Biochemist: How does the starting nanobody sit on its target, a putative quinol monooxygenase from an unclassified Flavobacterium?

The target sequence is: MEKSAINTTKTLLASFSAKDEKSSIELKNALNYLADLSKNEEGIIRYEVFRSDNNQLEYFVLETWSGEWALEKHLTQSHVLEFVQHCKLMLAAPFTIMPLSMPFKADWINPLLTHGIGLN

The starting nanobody is: QVQLQESGGGLVQAGSSLRLACAATGSSSSASLRGWYRQAPGKQRGMVAIITRGGITRYADSVKGRFTISRDNAKNTVYLQMNSLKPEDTATYYCHAEYFPRYGEKDPFYEYWGQGTQVTVSS

Computed backbone of the complex, before any changes:
Amino acid sequence: MEKSAINTTKTLLASFSAKDEKSSIELKNALNYLADLSKNEEGIIRYEVFRSDNNQLEYFVLETWSGEWALEKHLTQSHVLEFVQHCKLMLAAPFTIMPLSMPFKADWINPLLTHGIGLN
Amino acid sequence: QVQLQESGGGLVQAGSSLRLACAATGSSSSASLRGWYRQAPGKQRGMVAIITRGGITRYADSVKGRFTISRDNAKNTVYLQMNSLKPEDTATYYCHAEYFPRYGEKDPFYEYWGQGTQVTVSS
Repeated sequence: MEKSAINTTKTLLASFSAKDEKSSIELKNALNYLADLSKNEEGIIRYEVFRSDNNQLEYFVLETWSGEWALEKHLTQSHVLEFVQHCKLMLAAPFTIMPLSMPFKADWINPLLTHGIGLN
Repeated sequence: QVQLQESGGGLVQAGSSLRLACAATGSSSSASLRGWYRQAPGKQRGMVAIITRGGITRYADSVKGRFTISRDNAKNTVYLQMNSLKPEDTATYYCHAEYFPRYGEKDPFYEYWGQGTQVTVSS
């Protein structure tokens, strides 16, 4: 198991607040399209879209990339550039990005479980 | 507030070179993307070249091999080296900076545009 690959991954949570119900439907469709194309990119590990159960206007994207290079290359893609411009019309406020890290180093045990998640 | 200022445009003969510069003032924070876009009369503004904080570049197909985007972090400036210029490269060139808002920022900005610099390539 290569510890350096786990340490170089980039995980982030993007958060989107639609301005109204019509915009929420448009945002859902735009995020689905974005996700479909992003899942084909080199270096993609995880790209999942969520909607808040507590607020149907709130969406989240949890994404993990194999490294900084993959995330930065993602930002240059036409589907990303187009989404960023288009989504501004749908949002009550600018979307936000929260970088995330695993709080524990995953040095365990089974090579088939090299997710960066620790077992004790 | 970020301000972007282009320079280096002008009138040149086909086959010549020009170097555009885009200086950013008002913030030391790194944009997620910096780039150059162009707009010819009667056309929509289109991407020419973009560069990430880490130096990954992407180019429009029409300029690949002729144009090079680069950055100078010390001067907070992005450059577009334009070689082998053609009449179809004639346009107003705009520099662009995109900041992806971070969680907790009070007044995050999405993007900034320069005023534009004219590039005219005569045959």

Structural biologist: All structures and binding outcomes here are computed predictions, not measurements. Numbering is sequential along each chain, without an antibody scheme.

The nanobody's CDR2 loop lies against a target helix, touching its W69, E72, K73 and T76. The long CDR3 follows the target's P94 to P99 stretch, which includes a strand, and also reaches target V84, Q85 and K88. This design is our first parent sequence.

Biochemist: What does L33P/R102G do?

Structural biologist: Binder L33 rests on target L75, and R102 on target P99. The mutant ranks about level and is set aside. P33 keeps its contact, while G102 only grazes the target. Backbone hydrogen bonds to target I97 disappear as one forms from binder F109 to target F95, so losses and gains may cancel.

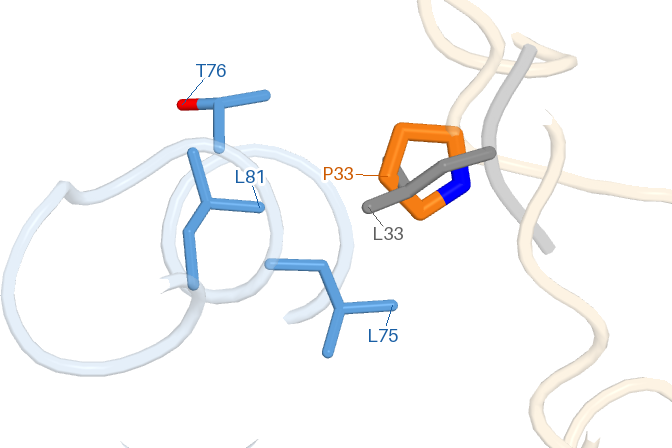
L33P is shown near target L75, T76 and L81, with the old side chain gray, the new one orange and target residues blue. Here and below, any dashes link polar atoms that lie close in one sampled model; the text counts only contacts that most of the models share.

Biochemist: And K106T/D107G?

Structural biologist: Neither original CDR3 residue holds a steady contact. The mutant is superior by the score and becomes the parent sequence. T106 packs against target M98, and backbone hydrogen bonds join G107 to target I97 and binder F109 to target F95. Glycine's flexibility may help the loop pair with the strand, though the two mutations cannot be credited separately.

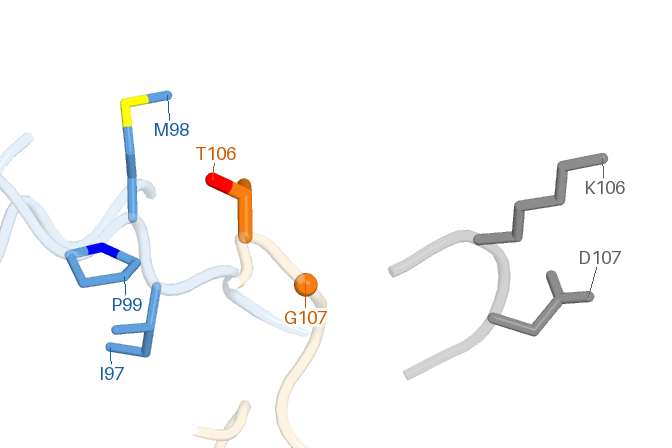
K106T/D107G is shown beside target I97, M98 and P99, with the old binder laid onto the new pose.

Biochemist: What about G54N/Y103I?

Structural biologist: The G54 backbone hydrogen-bonds to target E72, and Y103 now lies against target K10 and P99. The pair is predicted to be tolerated, but is not kept. N54 adds hydrogen bonds to target E68 and E72, while I103 holds only target K10. Exposed hydrogen bonds often gain little because they replace bonds to water, which may apply here.

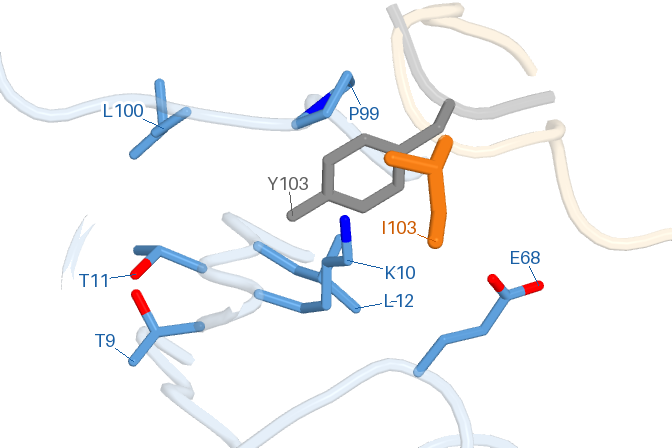
Y103I is shown with nearby target residues including K10, E68 and P99.

Biochemist: How does Y103F/F109L fare?

Structural biologist: Y103 touches target K10 and P99, and F109 covers target V84 and F95. This mutant ranks worse. F103 merely brushes target K10. L109 keeps its backbone bond but loses target V84, and binder F100 leaves target F95. Leucine may be too small for this hydrophobic patch, although the lost tyrosine hydroxyl could also matter.

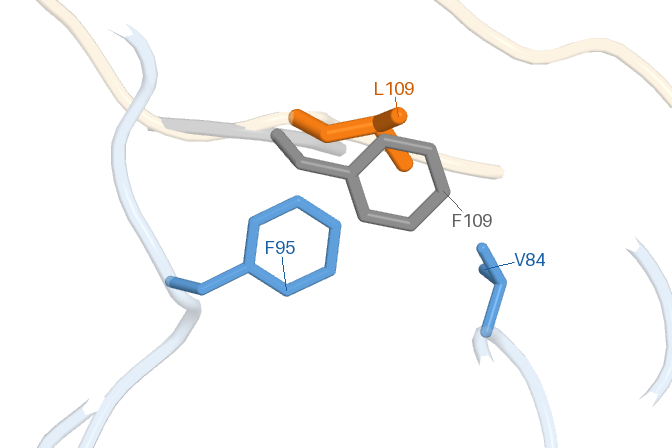
F109L is shown against target V84 and F95.

Biochemist: What happens with I56V/E105P/P108V?

Structural biologist: I56 sits on target W69, E72 and K73, while E105 and P108 skim the strand region. The combination is predicted to be damaging. V108 gains packing against target P94 and T96, but the shorter V56 loses target K73, P105 has no stable contact, and binder T106 leaves target M98. Those losses plausibly outweigh the gain.

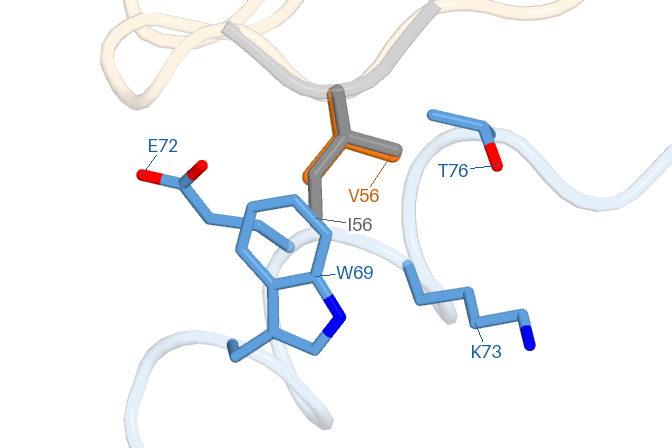
I56V is shown beside target W69, E72, K73 and T76.

Biochemist: And Y103N/T106I/E111A?

Structural biologist: Y103 meets target K10 and P99, and T106 meets target M98. E111 hydrogen-bonds to target Q85 and forms a salt bridge with target K88. The ranking hardly moves, so the parent sequence stays. N103 makes little contact, I106 preserves its packing, and A111 loses both polar links. New contacts may compensate: binder Y37 bonds to target Q85, and binder L33 settles on target L75 and T76.

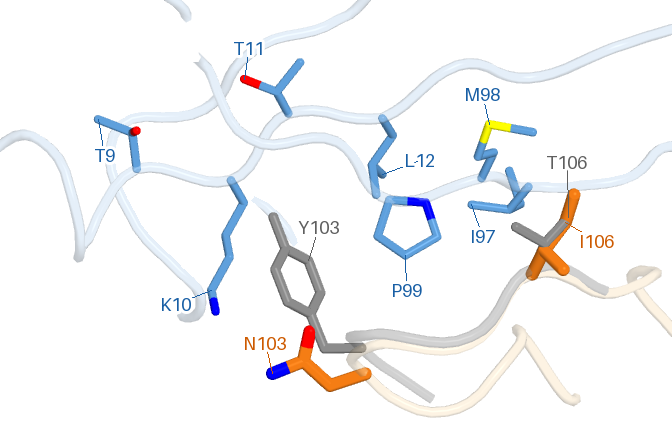
T106I and Y103N are shown with target residues including K10, M98 and P99.

Biochemist: What comes of L33I/F100L/T106Y?

Structural biologist: L33 only grazes the target's helices, F100 contacts target L75 and F95, and T106 contacts target M98. The mutant is inferior by the score. I33 and L100 both touch target L75, but L100 misses target F95. Y106 spreads over target T96, I97 and M98, hydrogen-bonding to the first. With so much gained, the contacts do not readily explain the drop.

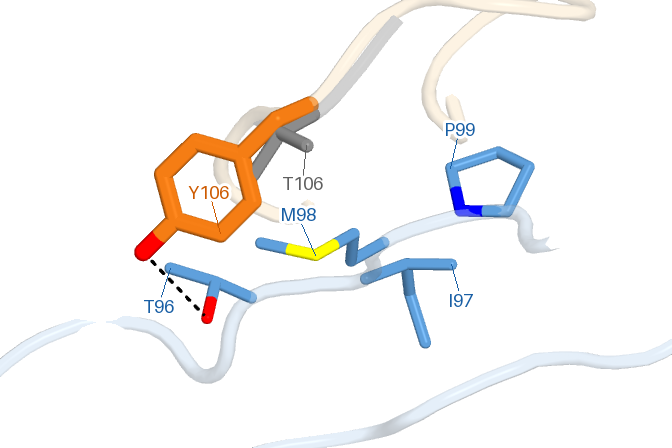
T106Y is shown along target T96, I97, M98 and P99.

Biochemist: How about R58M/G107L?

Structural biologist: R58 lies against target T76 and hydrogen-bonds to its backbone, while G107 pairs with target I97. This mutant ranks far worse. M58 retains the packing without the bond, and L107 loses steady contact. Methionine lacks arginine's hydrogen-bond donors, and leucine may disturb the loop's fit, so two separate anchors probably suffer together.

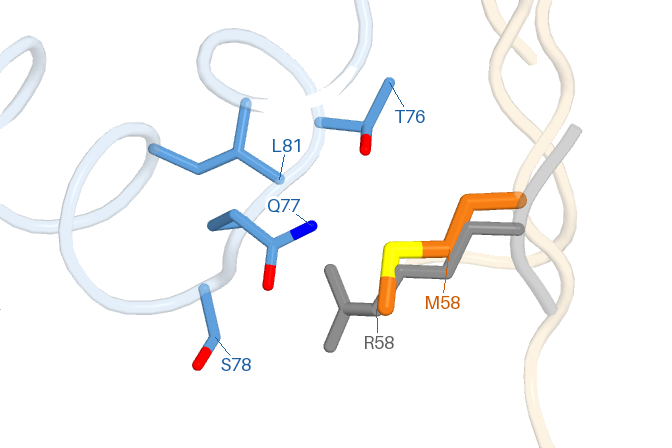
R58M is shown near target T76, Q77, S78 and L81.

Biochemist: And F100L/G107S?

Structural biologist: F100 spans target L75 and F95, and G107 bonds to target I97. These mutations are predicted to be tolerated, leaving the parent sequence unchanged. L100 again loses target F95, but S107 keeps the backbone bond and binder P101 gains target P99. Apparently glycine is not essential at 107, provided the pairing survives.

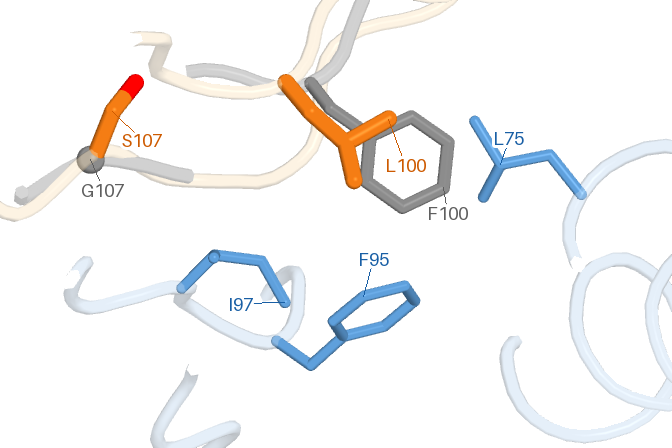
F100L/G107S is shown with target L75, F95 and I97.

Biochemist: What does R53K/E111D do?

Structural biologist: R53 brushes target E72, and E111 links to target Q85 and K88. The mutant ranks better and becomes the parent sequence. K53 remains peripheral, and D111 keeps both the hydrogen bond and the salt bridge. The shorter acid may hold them with less loss of freedom, but the contacts reveal no clear cause.

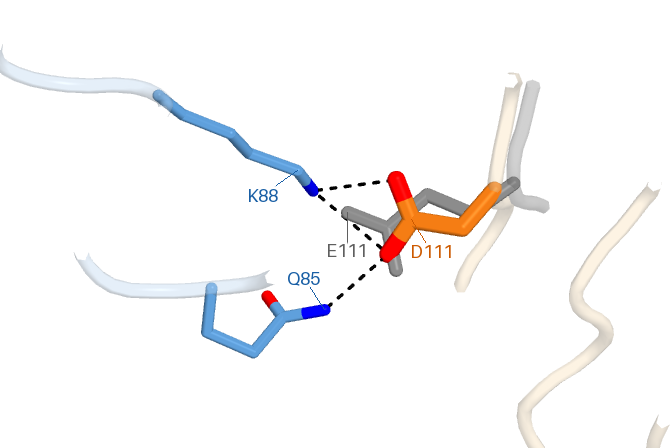
E111D is shown facing target Q85 and K88.

Biochemist: What about R58N/P108V/Y110H?

Structural biologist: R58 now bonds to target S78 as well as the target's T76 backbone. P108 makes only glancing contacts, and Y110 rests on target P94. By the score, this mutant is inferior. N58 loses target S78 and H110 has no lasting contact, although V108 meets target P94 and T96. Shorter reach at 58 and 110 may be responsible, but P108V has now appeared in two poorer mutants.

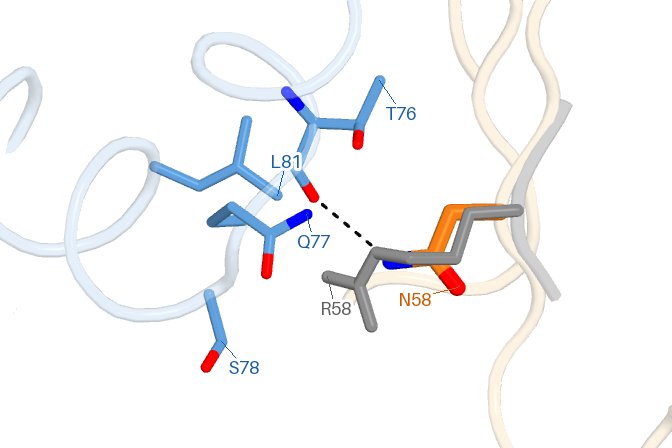
R58N is shown beside target T76, Q77, S78 and L81.

Biochemist: How does I56Y/E98W compare?

Structural biologist: I56 covers target W69, E72 and K73, while binder E98 scarcely reaches target L81 and V84. The pair is predicted to be severely damaging. Y56 shifts to target K73 and T76, and W98 presses against target L75, V80, L81 and V84. Binder R58 loses target S78, and binder F100 loses target F95, suggesting that the large rings displace existing interactions.

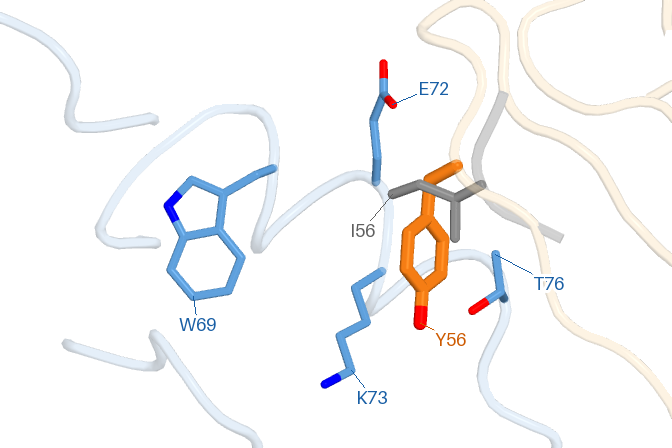
I56Y is shown with target W69, E72, K73 and T76.

Biochemist: And G55S/H96F/D111Y?

Structural biologist: G55 grazes target E72, H96 grazes target Q85, and D111 holds target Q85 and K88. The result ranks worse. S55 and F96 stay marginal. Y111 touches target V84 and bonds to the target's Q85 backbone, but forms no salt bridge. Since alanine at 111 is tolerated in an earlier combination, tyrosine's bulk or the accompanying mutations may matter beyond the lost charge.

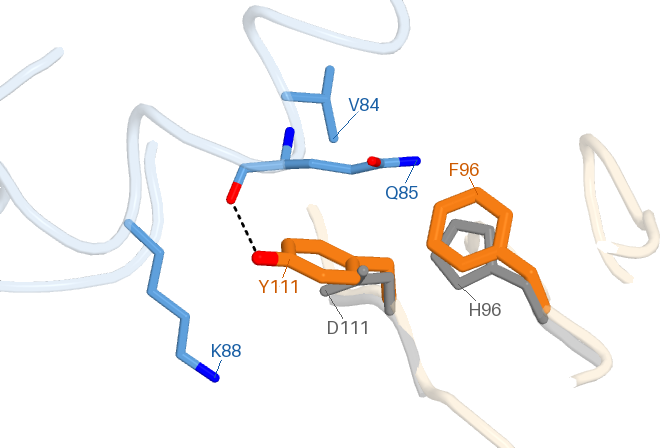
D111Y and H96F are shown near target V84, Q85 and K88.

Biochemist: What follows from Y103E/G107N/F109W?

Structural biologist: Y103 now only brushes target K10, G107 pairs with target I97, and F109 covers target V84 and F95. The set is predicted to be damaging. Yet E103 gains a salt bridge to target K10, N107 and W109 keep their backbone bonds, and W109 also reaches target K88. Binder F100 loses target F95, perhaps through crowding, but the contacts offer no firm explanation.

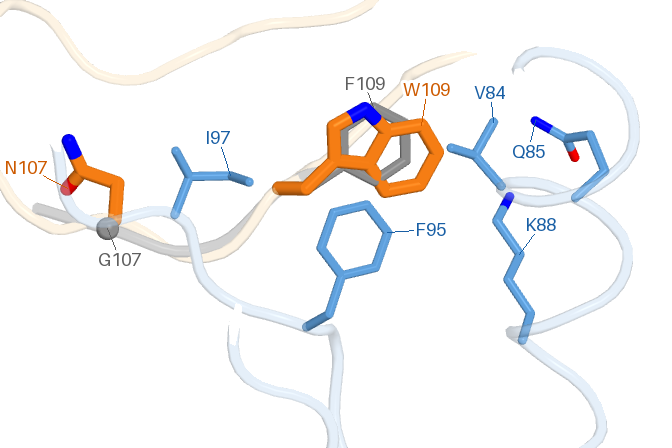
F109W and G107N are shown with target V84, Q85, K88, F95 and I97.

Biochemist: And S32A/R34M/E105P?

Structural biologist: S32 and R34, in CDR1, have no stable target contact, and E105 skims target I97 and P99. The combination is predicted to be advantageous and becomes the parent sequence. A32 and P105 touch the target only lightly, and M34 makes no steady contact. Elsewhere, binder R102 gains target K10 and E68, and binder I50 regains target L81, while binder F100 loses target F95. The benefit may be indirect, through loop shape. Proline restricts a backbone, but E105P also occurs in a poorer mutant, so it cannot take sole credit.

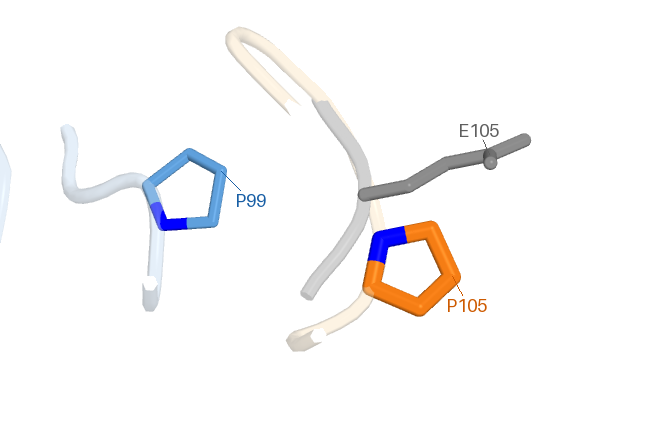
E105P is shown next to target P99.

Biochemist: What does I56F/P101Y/F109R do?

Structural biologist: I56 sits on target W69, E72 and K73, P101 on target I97 and P99, and F109 on target V84 and F95. The mutant is greatly inferior by the score. F56 loses target W69, Y101 hardly reaches target I97, and R109 gives up both the packing and the backbone bond. Arginine probably suits that hydrophobic patch poorly, though all three sites deteriorate together.

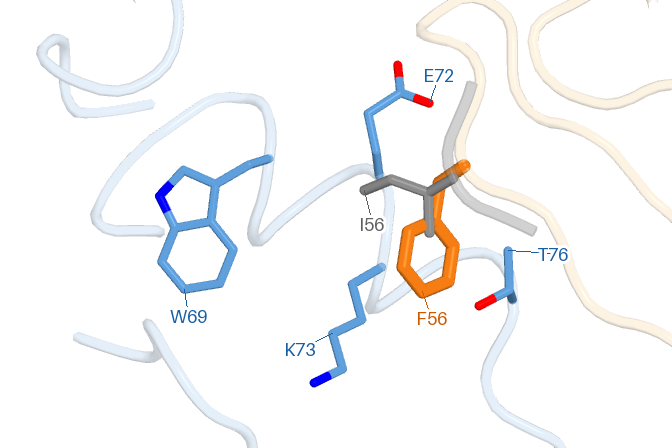
I56F is shown against target W69, E72, K73 and T76.

Biochemist: Which design is best overall?

Structural biologist: The one carrying S32A/R34M/R53K/E105P/K106T/D107G/E111D. It ranks far better than the start, and its interface is predicted with confidence.

Its sequence is: QVQLQESGGGLVQAGSSLRLACAATGSSSSAALMGWYRQAPGKQRGMVAIITKGGITRYADSVKGRFTISRDNAKNTVYLQMNSLKPEDTATYYCHAEYFPRYGPTGPFYDYWGQGTQVTVSS

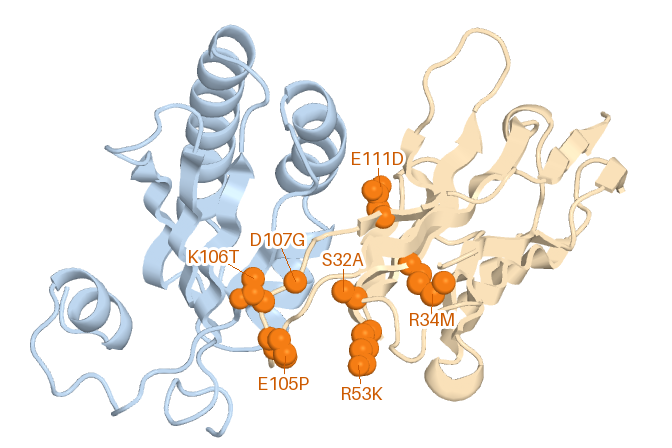
The whole final complex is shown with the target pale blue, the binder pale orange and side chains that differ from the start as orange spheres.

Biochemist: So what does this target want from a binder?

Structural biologist: The predictions favor a CDR3 whose backbone pairs with target I97 and F95 through binder positions 107 and 109. Glycine or serine suits 107, and phenylalanine suits 109, over target V84 and F95. Binder P101, T106 and Y110 add packing along that stretch, and a short acid at 111 complements target Q85 and K88, though the charge appears dispensable in one combination.

On the helical side, they favor binder T52 and G54 hydrogen-bonding to target E72, isoleucine at 56 spanning target W69, E72 and K73, and arginine at 58 reaching target T76 and S78.

They disfavor combinations with aromatic rings or valine at 56, shorter side chains at 58, tryptophan at 98, leucine at 107, valine at 108, or replacements for F109. Because every mutant carries several mutations, these preferences remain inferences. Overall, preserving backbone pairing and close fit is predicted to serve better than adding bulk to gain contacts.